Substitutions in a minibinder against a Saprospiraceae acyltransferase

The starting design was a 66-residue helical minibinder, modelled against a mostly helical patch of an acyltransferase from a Saprospiraceae bacterium. All structures and binding effects described here were computed, and none was measured.

Target sequence: MPRKTSIMRWMVIHDLFRFQFVKLLRGNKLKAGGWNALGPGSVFTLAGSLEVGYRTSFGRLVYVHVLGSVKLGSHCFINDCVRIVCHEHIEMGDNVLIASGVSIYDHDHSSELRSGSLVFEGYTTAPIRIGSNVWIGDKAILLKGVSIGDNTIIGAGSVVTSNIPANCVAAGNPCRKIREINELP

Starting binder sequence: MITKKELAEKLFGDDKEGQKQMLIKINDFGDLSRDEFIKLVKLFISSGFFPDYTENAKKALKELES

A model of the two together, with the target as the first chain:
């Protein structure tokens, strides 16, 4: 049976190669489970460690900056222009879809007053934990210390500042649960 | 010193789409040293992703290592 090589399959093969070359250049700071693709323009800046599960792939122009540790499960997709900036710890389970332009930050500037004026005293951090089978919509923002339960959908443009339970749809700024997701029979 | 474009041409020969895709994927790494080009070609061979181009890559590797 004849098979036609499509431009899309050729592009995927090159993205698989690109990931392997980046892994070769980054040494032991990047652990990978295999069959990982990395789109052009994407940058891993690893002072800490990044672990990526089997068949987890990255789109174009993705920025991952790790001072602490990041652990991404298997079968995840991190779409175009996502920014992950980790000072302490960010992790997600398996089968997570992160849509384009999402930002994930486990840190914030300290907000202190000195003589009535706002001053920078460094960063505060708190880990972020995302479950499995989670879909995070375009341009959502996840802030420090939040957890998102399994099987949950975060609406596009949401600002997640508090924990979101499992099995629900949540949206808004600030992000709140708006309905349950029911199990099919 | 070999350029990224010249390497893509050596690896893929008359396969213009293969050349284009390789350039798109390596263009943003900045300037690569001779040693980094050698690593890239060795990975190209060992990865198994480009089996039809293995002989081209072996020839390019000999030129880079000479």
């Amino acid at each position: 049976m004849p098979r036609k090589t499509s431009i899309m399959r050729w592009m995927v093969i090159h993205d698989l190669f690109r990931f392997q070359f980046v892994k070769l250049l980054r040494g032991n700071k990047l652990k990978a489970g295999g069959w990982n693709a990395l789109g052009p323009g994407s940058v891993f800046t690893l002072a800490g460690s990044l672990e990526v599960g089997y068949r987890t792939s990255f789109g174009r122009l993705v920025y991952v900056h790790v001072l602490g540790s990041v652990k991404l499960g298997s079968h995840c997709f991190i779409n175009d222009c996502v920014r992950i900036v980790c000072h302490e710890h960010i992790e997600m389970g398996d089968n997570v879809l992160i849509a384009s332009g999402v930002s994930i930050y486990d840190h914030d500037h300290s907000s202190e007053l000195r003589s009535g004026s706002l001053v920078f005293e460094g960063y505060t951090t708190a880990p972020i934990r995302i479950g499995s089978n989670v879909w995070i919509g375009d341009k959502a923002i996840l802030l420090k210390g939040v957890s998102i339960g399994d099987n949950t959908i975060i609406g596009a443009g949401s600002v997640v500042t508090s924990n979101i339970p499992a099995n629900c749809v949540a949206a808004g700024n600030p992000c709140r649960k708006i309905r349950e997701i029911n199990e099919l029979p | 010193m070999i350029t990224k474009k010249e390497l893509a041409e050596k690896l893929f020969g008359d396969d213009k789409e293969g050349q284009k895709q390789m350039l798109i994927k390596i263009n943003d790494f900045g300037d690569l040293s001779r040693d980094e080009f050698i690593k890239l070609v060795k990975l190209f061979i060992s990865s198994g992703f480009f089996p039809d181009y293995t002989e081209n890559a072996k020839k390019a590797l000999k030129e880079l290592e000479s």

The binder's second helix lay along target M11, H14, F17 and R18, with binder K25 and D28 forming salt bridges to target D15 and R18, respectively. Binder F29 and the third helix's L40, L43 and F44 gathered around target F17 and F21. Binder F12 on the first helix, together with F49, F50 and Y53 in a loop, covered the stretch from target W10 to F17.

Variant 1. K25L+E36D was predicted to bind far more tightly than the starting design. On the binder's second helix, K25 had made a salt bridge to target D15, hydrogen bonds to M11 and R18, and contacts with H14 and P40. Leucine gave up the polar links and settled against target H14, F17 and R18, which suggests that a nonpolar side chain suited this partly aromatic surface. Binder residue 36, on the third helix, only grazed target F21 and L25 as either acid. Leucine was the likelier source of the gain, though it was not tested alone. Both substitutions were carried forward.

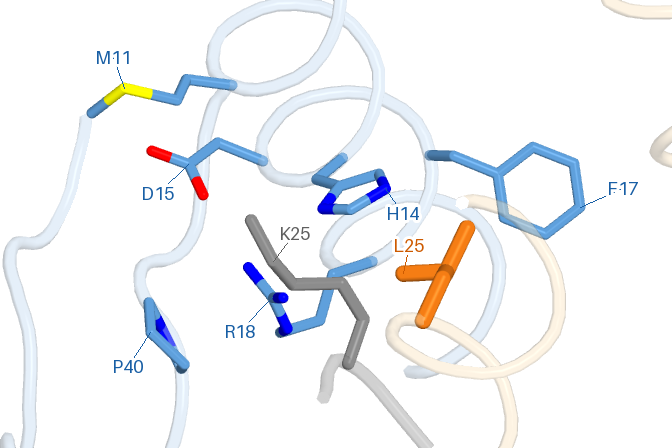
K25L among target M11, H14, D15, F17, R18 and P40, with the old side chain in gray, the new one in orange and target residues in blue. Dashes in these pictures mark polar contacts in a single prediction; the description keeps to bonds found in a majority of the models.

Variant 2. D36A left predicted binding about the same as in the best design so far. Alanine, like aspartate, only brushed target F21 and L25, so the carboxylate at this edge of the interface apparently contributed little. The substitution was tolerated in the model but not kept.

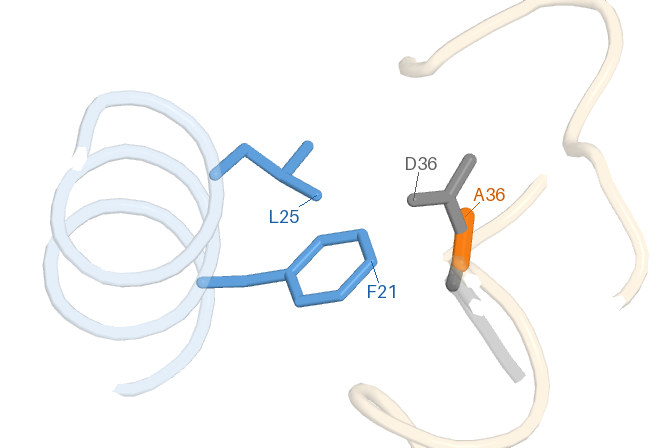
D36A beside target F21 and L25.

Variant 3. K10L+L25F was expected to be a weaker binder than the best design so far. Binder residue 10, on the first helix, had no persistent contact with the target as lysine or leucine. Phenylalanine at binder position 25 kept target F17 and R18 but exchanged H14 for F21, and binder I24 also lost H14. The ring may have fitted less well than leucine, although an indirect effect of K10L could not be excluded. Neither was kept.

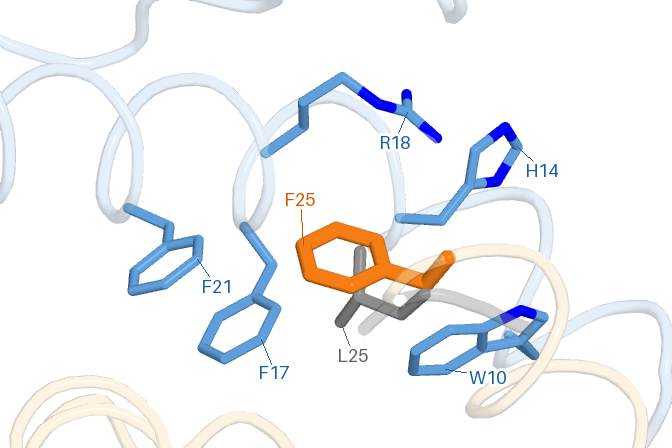
L25F with target W10, H14, F17, R18 and F21.

Variant 4. F29L+L40A was predicted to bind more weakly, and was set aside. Leucine at binder position 29 retained the contacts with target R18 and F21. Alanine at binder position 40 still reached target F21 but no longer F17, while binder L25 lost target R18. Shrinking two hydrophobic side chains probably left the target's phenylalanines less well covered.

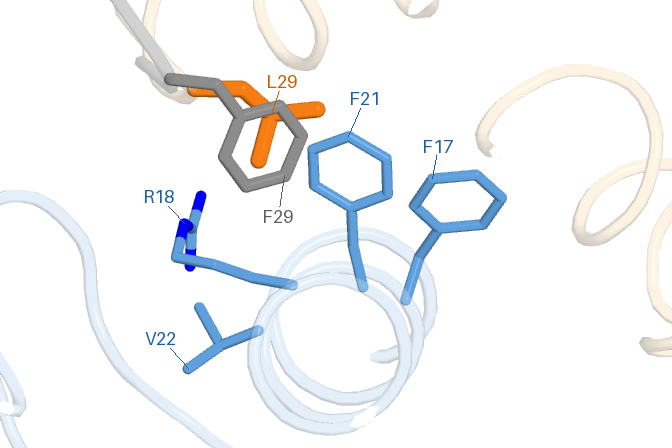
F29L near target F17, R18, F21 and V22.

Variant 5. E17N+K39F was predicted to be severely damaging and was discarded. In the best design so far, binder E17 on the second helix made no lasting target contact, and binder K39 on the third only skimmed target F21, L24 and L25. The variant could not be placed reliably on the target, and those sparse earlier contacts did not explain why.

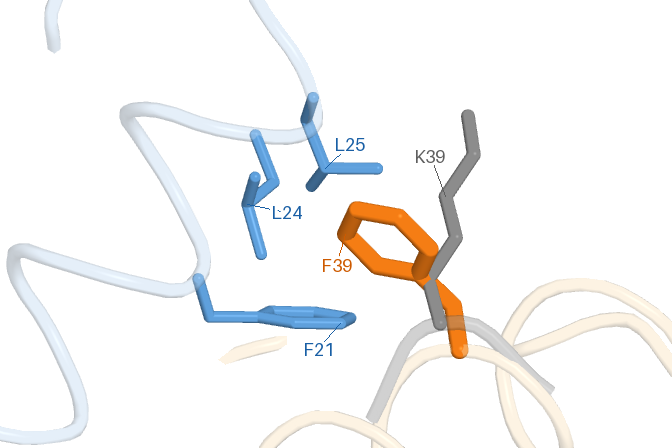
K39F by target F21, L24 and L25.

Variant 6. Weaker binding was predicted for L25F+F49L. This time phenylalanine at binder position 25 kept target H14, F17 and R18 and added F21, but binder I24 again lost H14, and binder Q21 lost its backbone hydrogen bond to that histidine. In the binder's loop, F49L traded target I13 for F17 while keeping L16. Both variants containing L25F had fallen behind, hinting that the ring disturbed its neighbours, though each carried a second change. Binder L25 and F49 stayed.

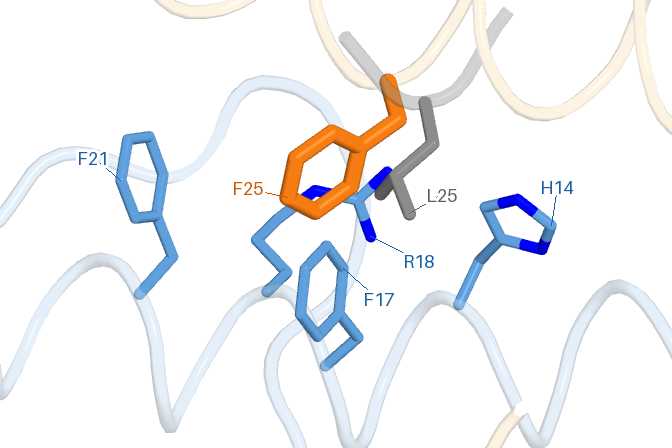
L25F against target H14, F17, R18 and F21.

Variant 7. D36Q+F49V was expected to be a much weaker binder and was dropped. Binder Q36 remained at the fringe, near target F21 and L25. Binder F49 had spanned target I13 and L16, whereas valine reached only I13. Since position 36 had accepted alanine, the shorter side chain in the loop was the more plausible cause.

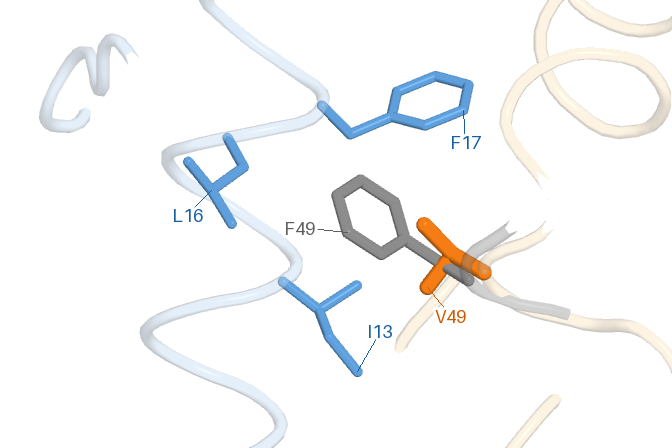
F49V with target I13, L16 and F17.

Variant 8. F12Y was predicted to be advantageous, giving tighter binding than the best design so far. Binder F12 had rested against target W10. Tyrosine kept that contact and also met target H14, forming a hydrogen bond with it. Nearby, binder D15 gained a hydrogen bond to target W10 and binder E17 reached target I7, although binder Q21 lost its backbone hydrogen bond to H14. A ring with a polar tip appeared well matched to the neighbouring tryptophan and histidine. F12Y joined K25L+E36D in the new best design so far.

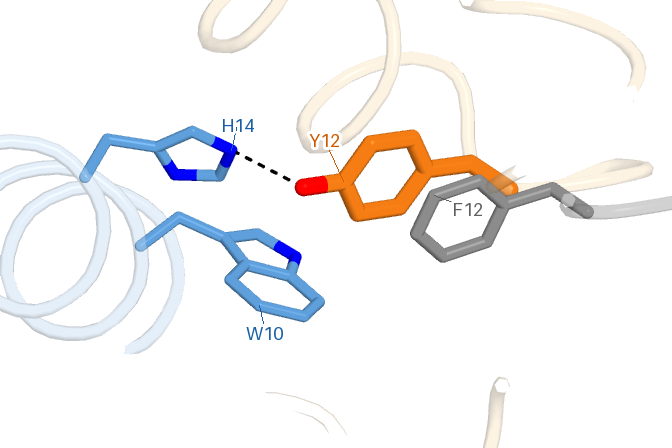
F12Y next to target W10 and H14.

Variant 9. D28S was predicted to bind more weakly than the Y12-containing design. Binder D28, on the second helix, had formed a salt bridge with target R18, touched P40 and hydrogen-bonded to the backbone of G41. Serine maintained none of these, presumably because it lacked both the charge and the reach. Aspartate was retained.

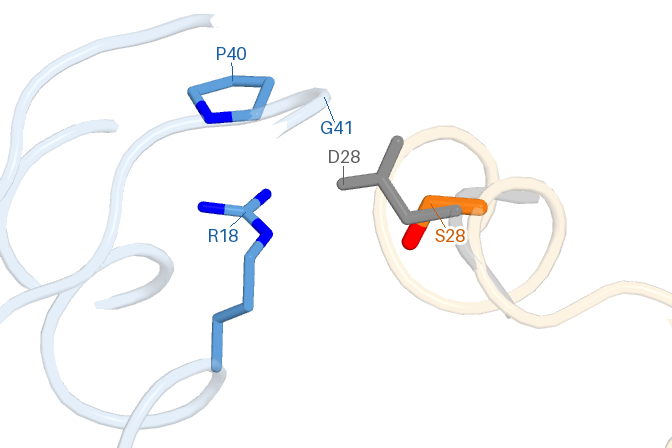
D28S facing target R18, P40 and G41.

Variant 10. A large loss of affinity was predicted for Y12W+E17M. Tryptophan at binder position 12 touched target H14 without the hydrogen bond and lost W10. Methionine at binder position 17 kept target W10 but not I7, and binder D15 also came away from W10. The arrangement around the target's tryptophan seemed to have loosened, though the two effects could not be separated. Neither substitution was kept.

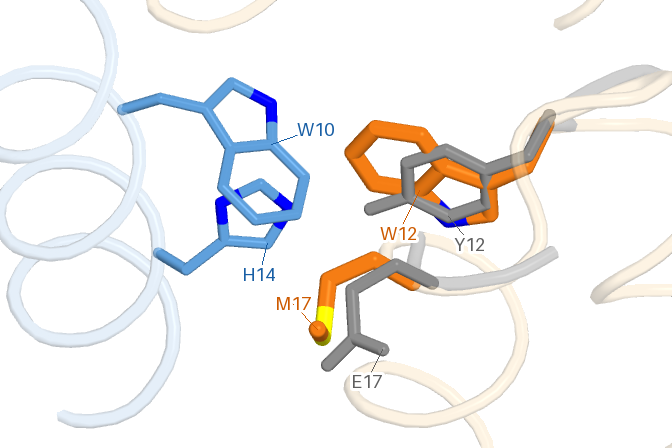
Y12W+E17M with target W10 and H14, the old binder superimposed on the new pose.

Variant 11. L40I+L43F, both on the binder's third helix, was expected to be a far weaker binder and was not pursued. Isoleucine kept target F21 but lost F17, as alanine had at this position. Phenylalanine preserved the contacts with target F17, Q20 and F21 and added L24, while binder D15 lost its hold on target W10. Leucine's shape at position 40 may have mattered for reaching F17, and the extra contact at 43 did not rescue the pair.

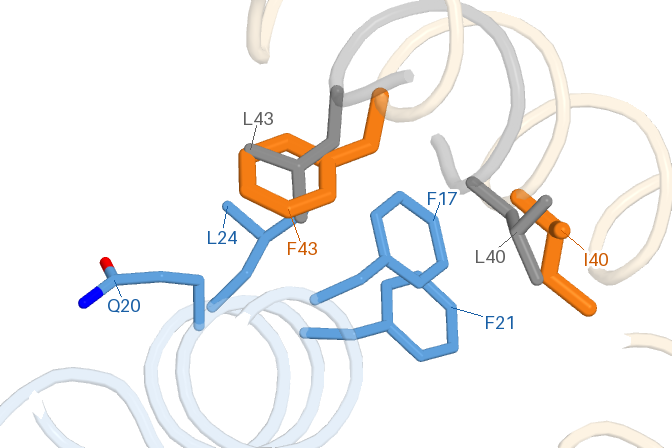
L40I+L43F among target F17, Q20, F21 and L24.

Variant 12. D28L+F44W was predicted to be highly damaging, and no trustworthy bound structure emerged. Leucine could not supply binder D28's salt bridge to target R18 or its hydrogen bond to G41. Tryptophan may also have been too bulky where binder F44 had met target F17. Both original residues stayed.

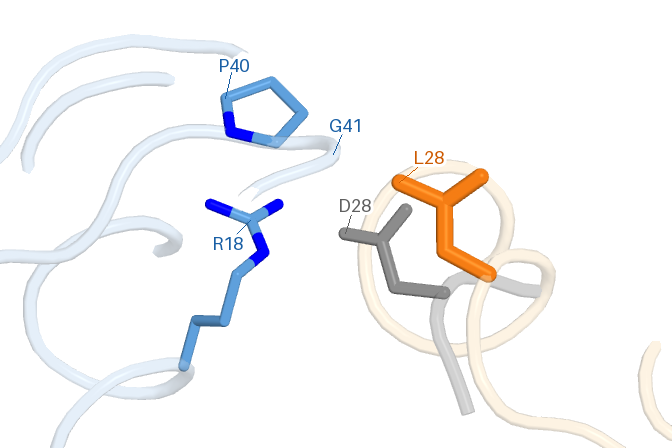
D28L near target R18, P40 and G41.

Variant 13. L25E+D28I was predicted to bind far more weakly, with its placement on the target uncertain. It put a charge where binder L25 had lain against target H14, F17 and R18, and removed the carboxylate that had paired with R18. Either mismatch could have been responsible, and both substitutions were discarded.

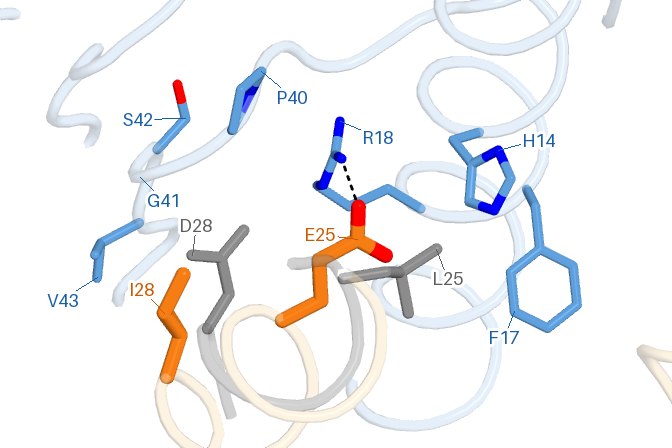
L25E+D28I with target H14, F17, R18, P40, G41, S42 and V43.

Variant 14. Y12I+D36E was expected to be a much weaker binder. Isoleucine at binder position 12 still touched target W10 but lost H14 and the hydrogen bond. The contacts of binder D15 with target W10 and binder E17 with target I7 also disappeared. Binder E36 remained peripheral, so losing tyrosine was the likelier explanation. The best design so far was unchanged.

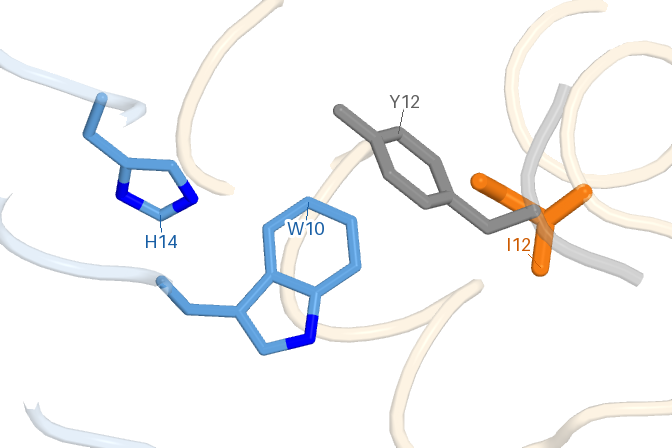
Y12I beside target W10 and H14.

Variant 15. F29D was predicted to be strongly damaging and was not kept. Binder F29 had covered target F21, V22 and L25. Aspartate kept only L25 of these and formed a salt bridge with target R26. The new ion pair apparently could not offset replacing an aromatic ring with a charge beside a hydrophobic patch.

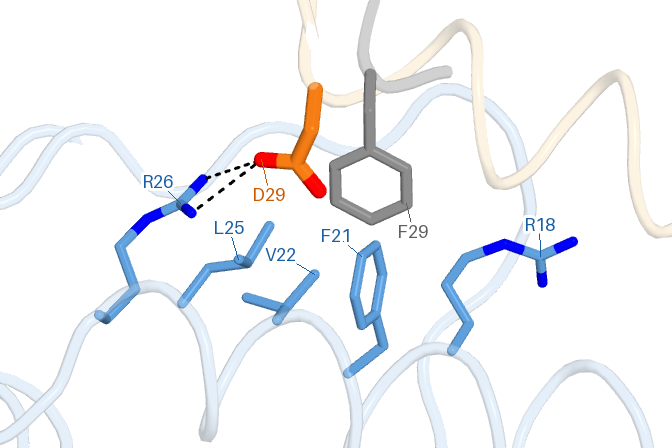
F29D among target R18, F21, V22, L25 and R26.

The best design overall was variant 8, carrying F12Y+K25L+E36D. It had a confidently modelled interface and was predicted to bind far more tightly than the starting design.

Final binder sequence: MITKKELAEKLYGDDKEGQKQMLILINDFGDLSRDDFIKLVKLFISSGFFPDYTENAKKALKELES

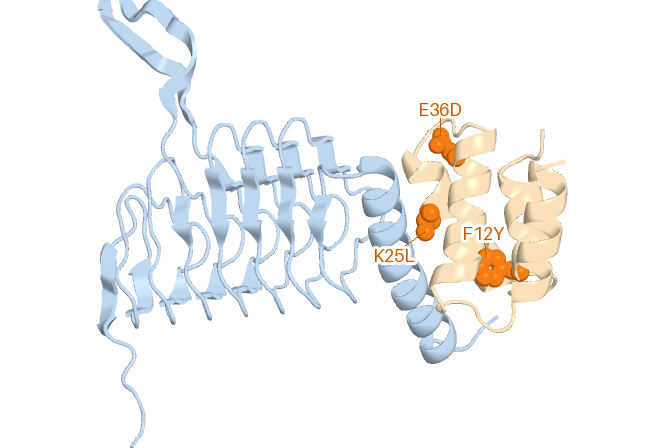
The final complex, with the target in pale blue, the binder in pale orange and the side chains that differ from the start as orange spheres.

The predictions favored a binder that covered the target's hydrophobic helical face and placed polar groups precisely at its margins. Single substitutions supported tyrosine at binder position 12 for target W10 and H14, aspartate at 28 for target R18 and G41, and phenylalanine at 29 for target F21, V22 and L25. Paired substitutions pointed less directly to leucine at binder positions 25, 40 and 43 around target F17, and to phenylalanine at 49 near target L16. Binder position 36 appeared to need no charge. The predictions argued against charges at 25 or 29, removing the carboxylate at 28, shrinking 40 or 49, and adding bulk at 25, 43 or 44 simply to touch more of the target.